# Fitting a nanobody to a bacterial NadR/Ttd14 AAA domain

The surface this nanobody covers lies near the C-terminus of a bacterial NadR/Ttd14 AAA domain-containing protein. It comprises an exposed strand, the loops and short helix around it, and the final helix. All structures and outcomes here come from computation, with none measured in the laboratory.

Target sequence: MAGNLKVGVVGACGTGKSELVTRLKKRGIDAHHIAQEHSYTPHMWQIVTNPDILIYLKVSFNVSLERKNFNLTFDEFNEQLQRLRHAEAHADLIINTDSLTPDEVFEDVMTSLLEI

Starting nanobody: QVQLQESGGGLVQAGGSLRLSCAASGRTFSTYSIGWFRQAPGKEREFVAAVNSSGSITYNADSVKGRFTISRDNAKNTVSLQMNSLKPEDTAVYYCAAGDNLILKEETVDYWGQGTQVTVSS

In silico complex, binder last:
């Protein structure tokens, strides 16, 4: 892996950002979860972290509710998506988590990072 | 064996949109990652975007992030590349490519399409 590759992870609530980052760190990867979904600064991910690889985790509203991570309204969920638009447009990897377990997300991300 | 056939190329104005399709025949399409490469005159072929076998993960080159969207429909054995906000720099022959890895490199591609010309006029 080239030098000090820094990985940033963004996504709406319910996408498993913290769990993915924790698992990546255990494998020696310089991974950071970035709370972009809570920021009114569209490019906060870049200011705060400026990662070499940006990973965007997606989830549909209905799947987010099924995971029982929080009581977000549809409007609140859409506000998170709006705050994430800049990061989504700059993401290297975009992962739809709707049909994936945390293990599957981790394995797919690890495989992809090792190929870079 | 997999055969790949591109379609949807053509002439479009800068700022416009175009949708490329890649259709597969032969073996099960759904076992491969599929991507797009492009080659402009006088330049080396470069990676554009790829999607993994299930369609859950996409990988995008820096030059097209936020403008191009790759997707796949395994029921129809097709992959699409939606190209928005096109620039003259996007003018190239676009090739569909299939391989085992999401991060496709020219040397690891197992199957290539014939290519389709995209021309973006100013």
């Amino acid at each position: 892996m080239a030098g000090n590759l820094k990985v940033g992870v963004v996504g709406a609530c319910g996408t498993g950002k913290s769990e993915l980052v924790t698992r990546l760190k255990k494998r020696g990867i310089d991974a950071h979860h970035i709370a972009q979904e809570h920021s009114y600064t569209p490019h906060m991910w870049q200011i705060v972290t400026n990662p070499d690889i940006l990973i965007y985790l997606k989830v549909s509203f209905n799947v987010s509710l099924e995971r029982k991570n929080f009581n977000l309204t549809f409007d609140e969920f859409n506000e998170q998506l709006q705050r994430l638009r800049h990061a989504e447009a700059h993401a290297d990897l975009i992962i739809n988590t709707d049909s994936l377990t945390p293990d599957e997300v981790f394995e797919d991300v690890m495989t992809s990072l090792l190929e870079i | 064996q997999v055969q790949l056939q591109e379609s949807g190329g053509g002439l479009v104005q800068a700022g416009g949109s175009l949708r490329l399709s890649c259709a597969a025949s032969g073996r099960t399409f759904s076992t491969y990652s599929i991507g797009w490469f492009r080659q402009a005159p006088g330049k080396e072929r470069e990676f554009v975007a790829a999607v993994n076998s299930s369609g859950s993960i996409t990988y995008n080159a820096d030059s097209v992030k936020g403008r191009f969207t790759i997707s796949r429909d395994n029921a129809k054995n097709t992959v699409s590349l939606q190209m928005n906000s096109l620039k003259p720099e996007d003018t190239a022959v676009y090739y569909c490519a299939a391989g085992d890895n999401l991060i496709l490199k020219e040397e690891t591609v197992d199957y290539w399409g014939q290519g389709t010309q995209v021309t973006v006029s100013s």

Residues are numbered sequentially along each chain, without an antibody numbering scheme. Initially, the nanobody's Ser56, Thr58, Asn60 and Gly66 form backbone hydrogen bonds with the target's Asn96, Ile94, Asp92 and Ala89, respectively, while CDR3 meets the target's Glu115. Each candidate swaps residues in the current lead, the best design so far, and is compared with it.

## 1. Ile57Ser

What happens when Ile57 in CDR2 shrinks to serine?

Predicted affinity increases, and this candidate becomes the current lead. Isoleucine rested against the target's Ile95 and Asp108, which serine only grazes. The nanobody's Tyr59 shifts from the target's Leu93 to Ile116, and its Asn101 and Lys105 gain hydrogen bonds to Glu115 while Leu102 loses one. Less bulk may let the nanobody settle differently.

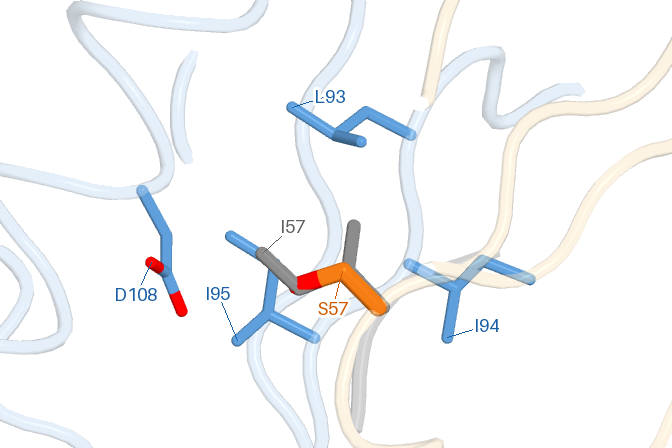
Ile57Ser near Leu93, Ile94, Ile95 and Asp108, with the old side chain gray, the new one orange and target residues blue. Each close-up shows one of several predicted models, with close polar atoms joined by dashes; a bond that most other predictions lack is treated as absent in the text.

## 2. Ser57Leu, Ile103Arg and Glu106Lys

How does Ser57Leu fare alongside Ile103Arg and Glu106Lys in CDR3?

The candidate comes out far behind in the prediction, with no reliable docking position. Ile103 lay against the target's Glu115 and Ile116, whereas Glu106 had no lasting contact. Restored bulk at 57 or charge at 103 could be responsible, but the effects cannot be separated.

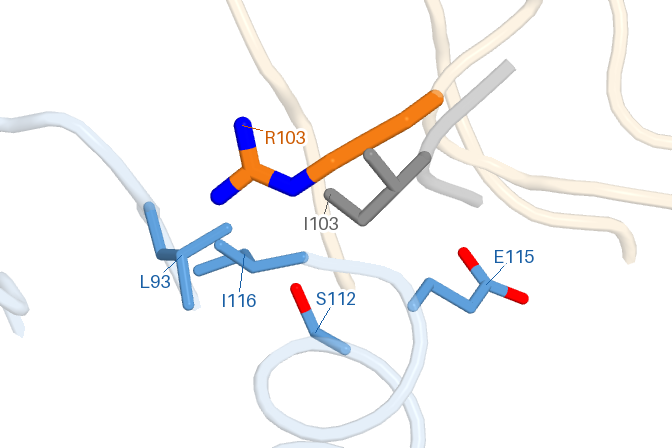
Ile103Arg beside the target's Ser112, Glu115 and Ile116.

## 3. Thr58Glu, Tyr59Arg and Ile103Trp

What follows from Thr58Glu and Tyr59Arg in CDR2, plus Ile103Trp?

Predicted affinity decreases sharply. Glu58 keeps the backbone bond to the target's Ile94, and Trp103 lies against the final helix. Arg59, however, gives up tyrosine's contact with the target's Ile116 and only brushes Asp92, which also loses its backbone bond to the nanobody's Asn60. No swap can be blamed individually.

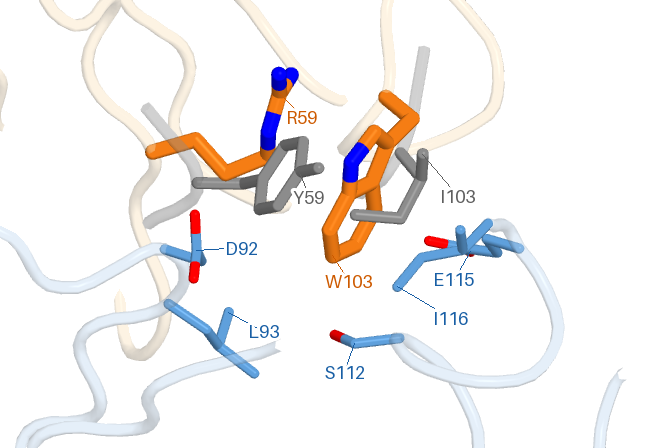
Ile103Trp and Tyr59Arg with the target's Asp92, Leu93, Ser112, Glu115 and Ile116.

## 4. Tyr59Asn

What does asparagine alone do at position 59?

It is predicted to destabilize the complex severely, and the nanobody's placement becomes uncertain. Tyrosine spans the target's Asp92 and Ile116, a gap that a short, polar side chain probably cannot fill.

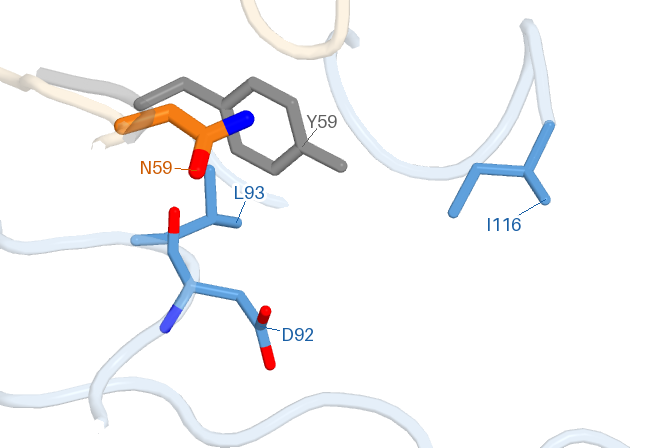
Tyr59Asn near the target's Asp92, Leu93 and Ile116.

## 5. Ile103Ser

How does a small, polar residue do at CDR3 position 103?

Ile103Ser is predicted to weaken binding greatly. Serine hydrogen-bonds to the backbone of the target's Glu115, and the nanobody's Ser57 gains a bond to Asp108, but isoleucine's contact with the target's Ile116 disappears. The polar bonds apparently cannot replace that hydrophobic packing.

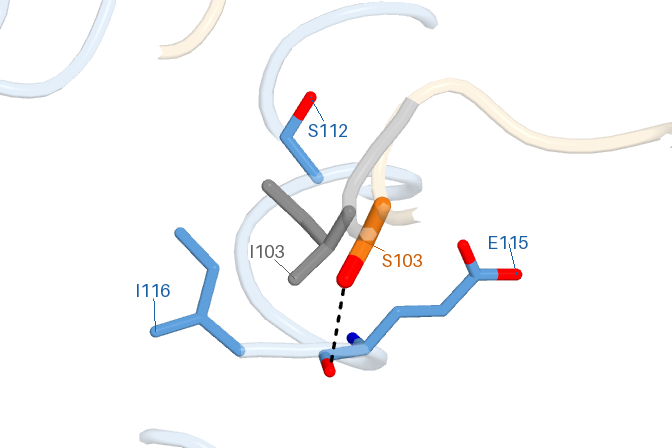
Ile103Ser beside the target's Ser112, Glu115 and Ile116.

## 6. Ser57Arg, Tyr59Phe and Asn101His

What if Ser57Arg and Tyr59Phe accompany Asn101His in CDR3?

Predicted affinity decreases steeply, with no dependable model of the complex. The candidate enlarges position 57, removes the hydroxyl at 59 and replaces a hydrogen-bond partner of the target's Glu115. Whether phenylalanine alone would serve remains open.

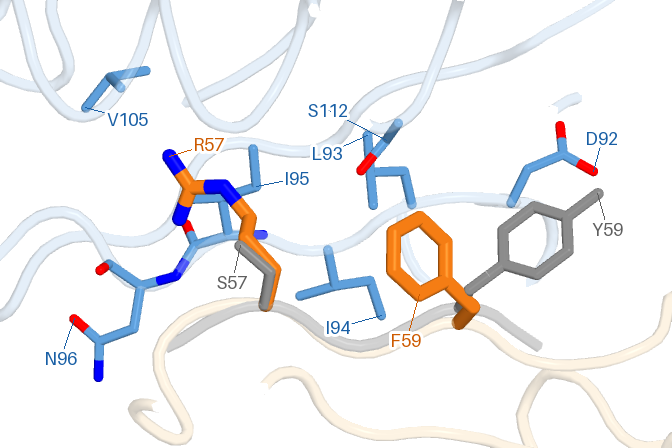
Ser57Arg and Tyr59Phe, laid onto the earlier design's pose, near the target's Asp92, Leu93, Ile94 and Ile95.

## 7. Tyr59His

What changes with a smaller aromatic ring at position 59?

Histidine comes out behind in the prediction. It hydrogen-bonds to the backbone of the target's Asp92, but tyrosine's packing against Asp92 and Ile116 is lost, as is the backbone bond from the nanobody's Asn60. A ring may preserve part of the fit, since the setback is milder than with asparagine.

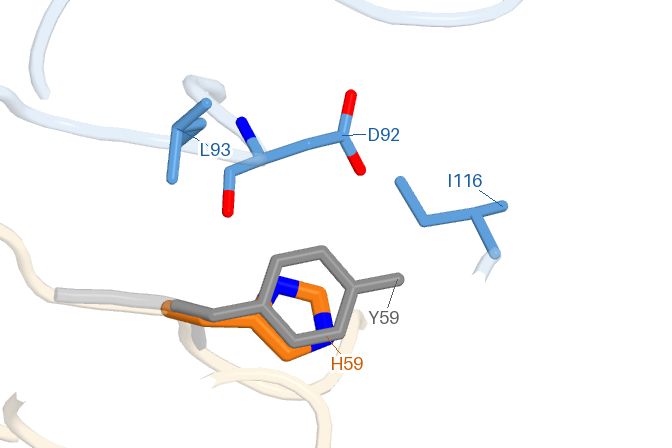
Tyr59His with the target's Asp92, Leu93 and Ile116.

## 8. Tyr59Arg

How does arginine at 59 fare as a lone swap?

It is predicted to weaken binding drastically, and no trustworthy arrangement emerges. Despite the target's acidic Asp92 nearby, a flexible, charged chain seems a poor substitute for the ring that also reaches Ile116.

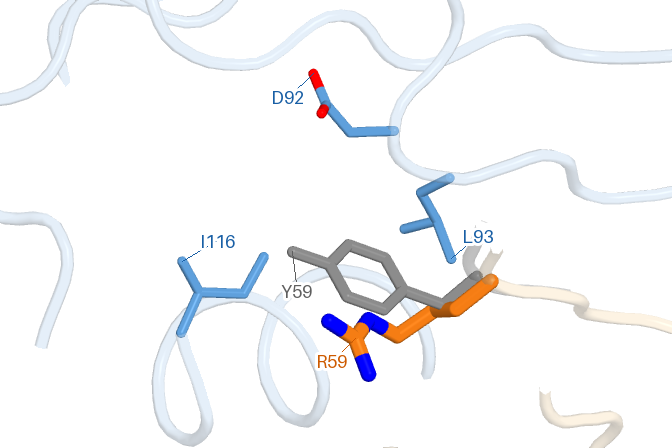
Tyr59Arg near the target's Asp92, Leu93 and Ile116.

## 9. Lys105Ile

What results from making CDR3's Lys105 hydrophobic?

The swap is predicted to destabilize the complex heavily, leaving the docking unresolved. Lysine donates a hydrogen bond to the backbone of the target's Glu115. Isoleucine's side chain cannot, which may explain the loss.

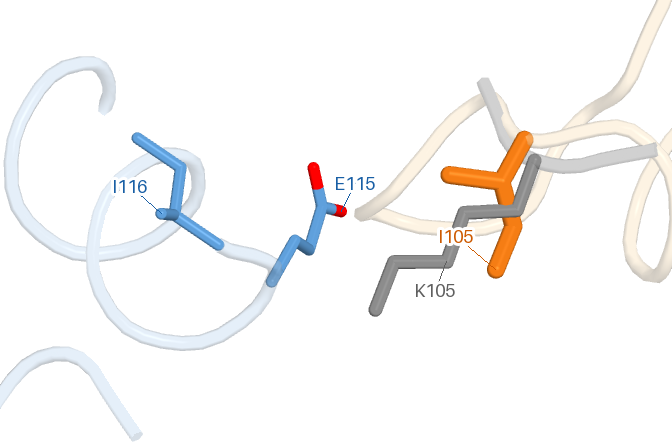
Lys105Ile, laid onto the earlier design's pose, beside the target's Glu115 and Ile116.

## 10. Ile34Met, Asn101Arg and Thr108Glu

How do Ile34Met in CDR1 and Asn101Arg and Thr108Glu in CDR3 perform together?

Predicted affinity decreases. Positions 34 and 108 make no steady target contact before or after. Arg101 touches the target's Glu115 without forming a salt bridge, and the hydrogen bonds to Glu115 from positions 101 and 105 vanish. That loss may outweigh small contact gains in CDR2.

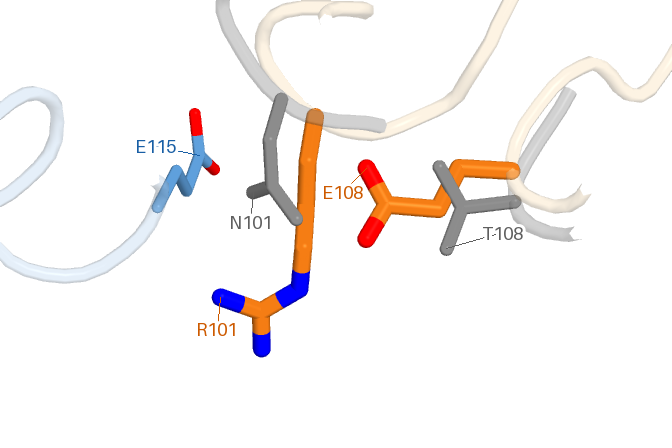
Asn101Arg and Thr108Glu with the target's Glu115.

## 11. Leu102Gln

What does glutamine bring to CDR3 position 102?

The candidate falls behind in the prediction. Leucine only skimmed the target, whereas glutamine touches its Thr111 and hydrogen-bonds with Asp108, Ser112 and Glu115. The nanobody's Asn101 loses its bond to Glu115, yet the contacts do not readily explain the result. Extra hydrogen bonds need not repay the cost of shedding water.

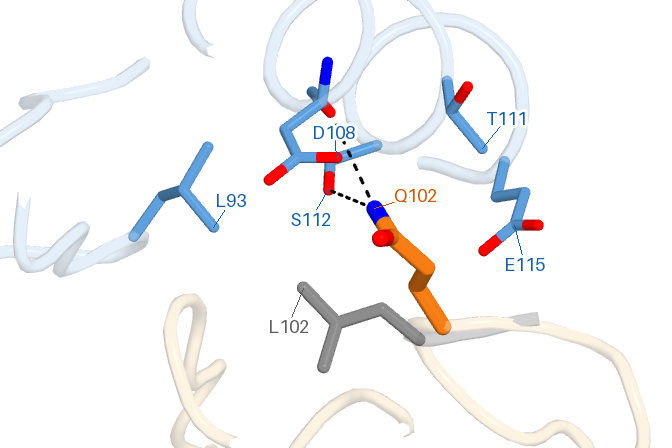
Leu102Gln among the target's Leu93, Asp108, Thr111, Ser112 and Glu115.

## 12. Thr31Arg, Asn101Asp and Leu104Met

What comes of Thr31Arg in CDR1 with Asn101Asp and Leu104Met in CDR3?

Together they are predicted to weaken binding substantially. Positions 31 and 104 have no steady hold on the target, but Asp101 replaces a hydrogen bond with a negative charge beside its Glu115. The nanobody's Lys105 loses its bond too, and Tyr59 leaves Ile116. Repulsion is a plausible cause, though untested alone.

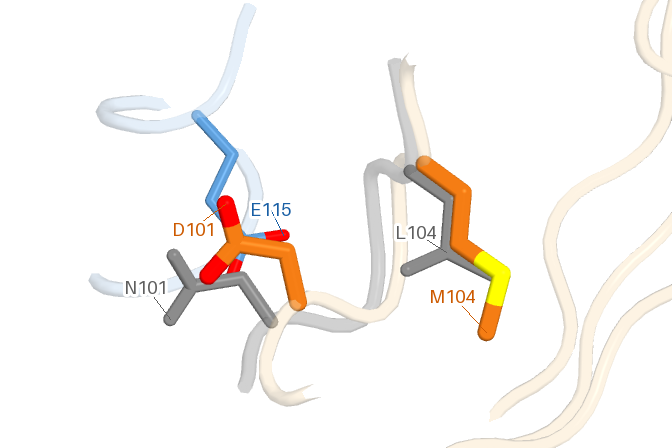
Asn101Asp and Leu104Met with the target's Glu115.

## 13. Asn101Ser

How does serine compare with asparagine at 101?

Asn101Ser is predicted to stabilize the complex and joins Ser57 in the current lead. Serine keeps the hydrogen bond to the target's Glu115 without pressing against it. A compact, neutral donor may make that bond with less crowding.

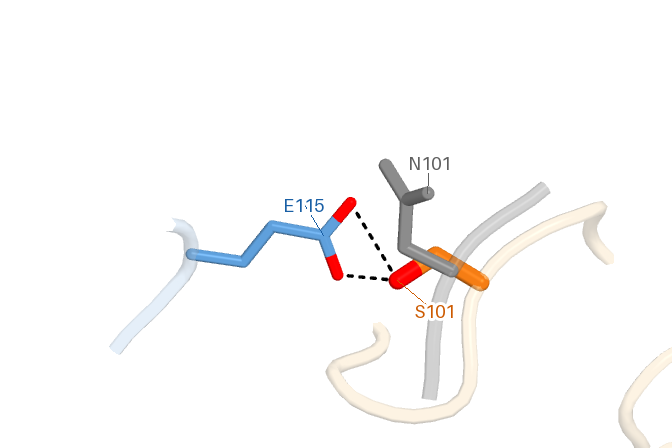
Asn101Ser beside the target's Glu115.

## 14. Ile103Lys

What is the effect of lysine at 103, near the target's Glu115?

Predicted affinity decreases greatly. Lysine touches the target's Glu115 and Ile116 and bonds to Glu115 through its backbone, but forms no salt bridge. Isoleucine's contact with Ser112 goes, along with the hydrogen bond from the nanobody's Lys105. As with serine, a polar group seems ill suited here.

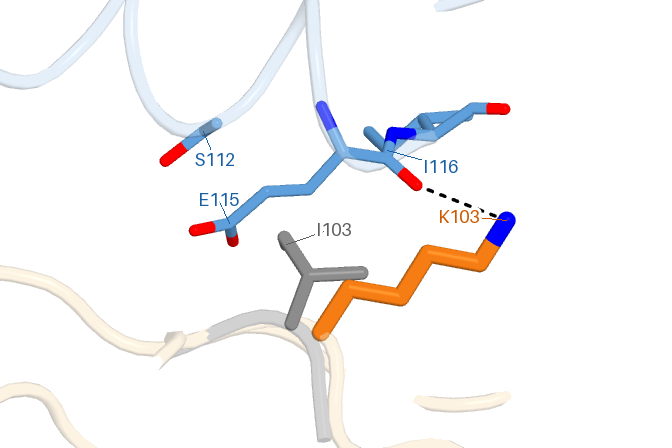
Ile103Lys against the target's Ser112, Glu115 and Ile116.

## 15. Ser56Thr, Glu106Lys and Asp110Leu

How does Ser56Thr in CDR2 fare with Glu106Lys and Asp110Leu in CDR3?

The trio is predicted to strengthen binding, and all three enter the current lead. Thr56 retains the backbone bond to the target's Asn96, and the other two positions still lack steady contacts, so the contacts offer no explanation. Threonine's preference for strands, or less negative charge facing an acidic target, might contribute.

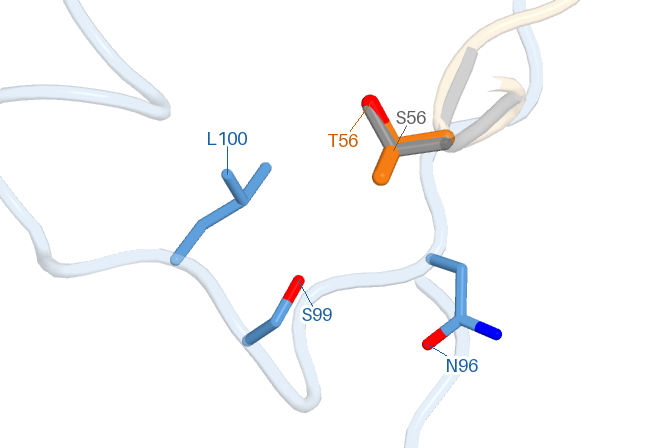
Ser56Thr near the target's Asn96, Ser99 and Leu100.

## 16. Thr58Phe

What does a large ring do at CDR2 position 58?

Predicted affinity is essentially unchanged, so Thr58 stays. Phenylalanine keeps the backbone bond to the target's Ile94 and adds packing against it, suggesting that the backbone does most of the work here.

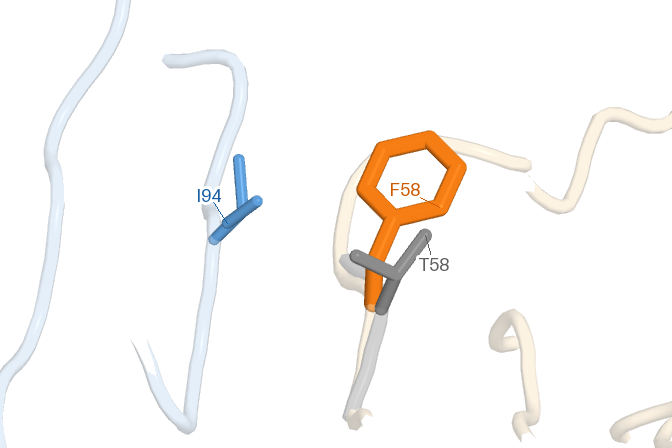
Thr58Phe beside the target's Ile94.

## What this target wants from a binder

The best design is candidate 15, carrying Ser56Thr, Ile57Ser, Asn101Ser, Glu106Lys and Asp110Leu. It comes out far ahead of the starting nanobody in the prediction, with a confidently modelled interface.

Final nanobody: QVQLQESGGGLVQAGGSLRLSCAASGRTFSTYSIGWFRQAPGKEREFVAAVNSSGTSTYNADSVKGRFTISRDNAKNTVSLQMNSLKPEDTAVYYCAAGDSLILKKETVLYWGQGTQVTVSS

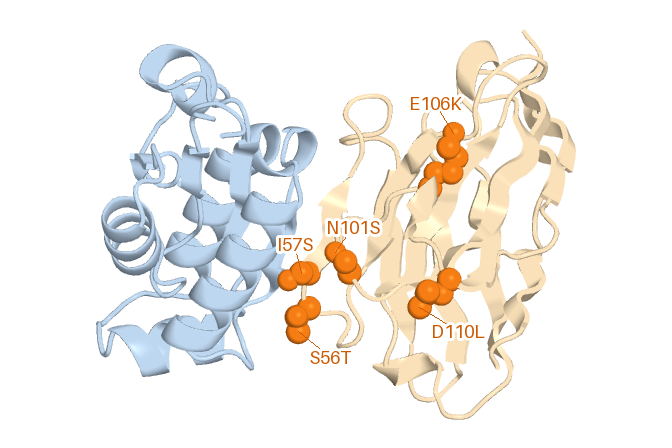
The whole final complex, with the target pale blue, the nanobody pale orange and side chains that differ from the start as orange spheres.

The predictions favor keeping the backbone bonds from nanobody positions 56, 58, 60 and 66 along the target's exposed strand and preceding turn. The framework's Lys65 also retains its salt bridge to the target's Asp92, although it was never varied. Position 57 does best small, while 58 tolerates a ring.

Packing appears to rest on the nanobody's Tyr59 and Ile103, one a large aromatic and the other a branched hydrophobe, both touching the target's Ile116. Around the target's Glu115, the predictions favor a small, neutral hydrogen-bond donor at 101 and lysine at 105, with leucine preferred over glutamine at 102.

They argue against polar or charged replacements at 59 and 103, a hydrophobe at 105 and, less certainly, charge of either sign at 101. Adding hydrogen bonds at the expense of established contacts is best avoided.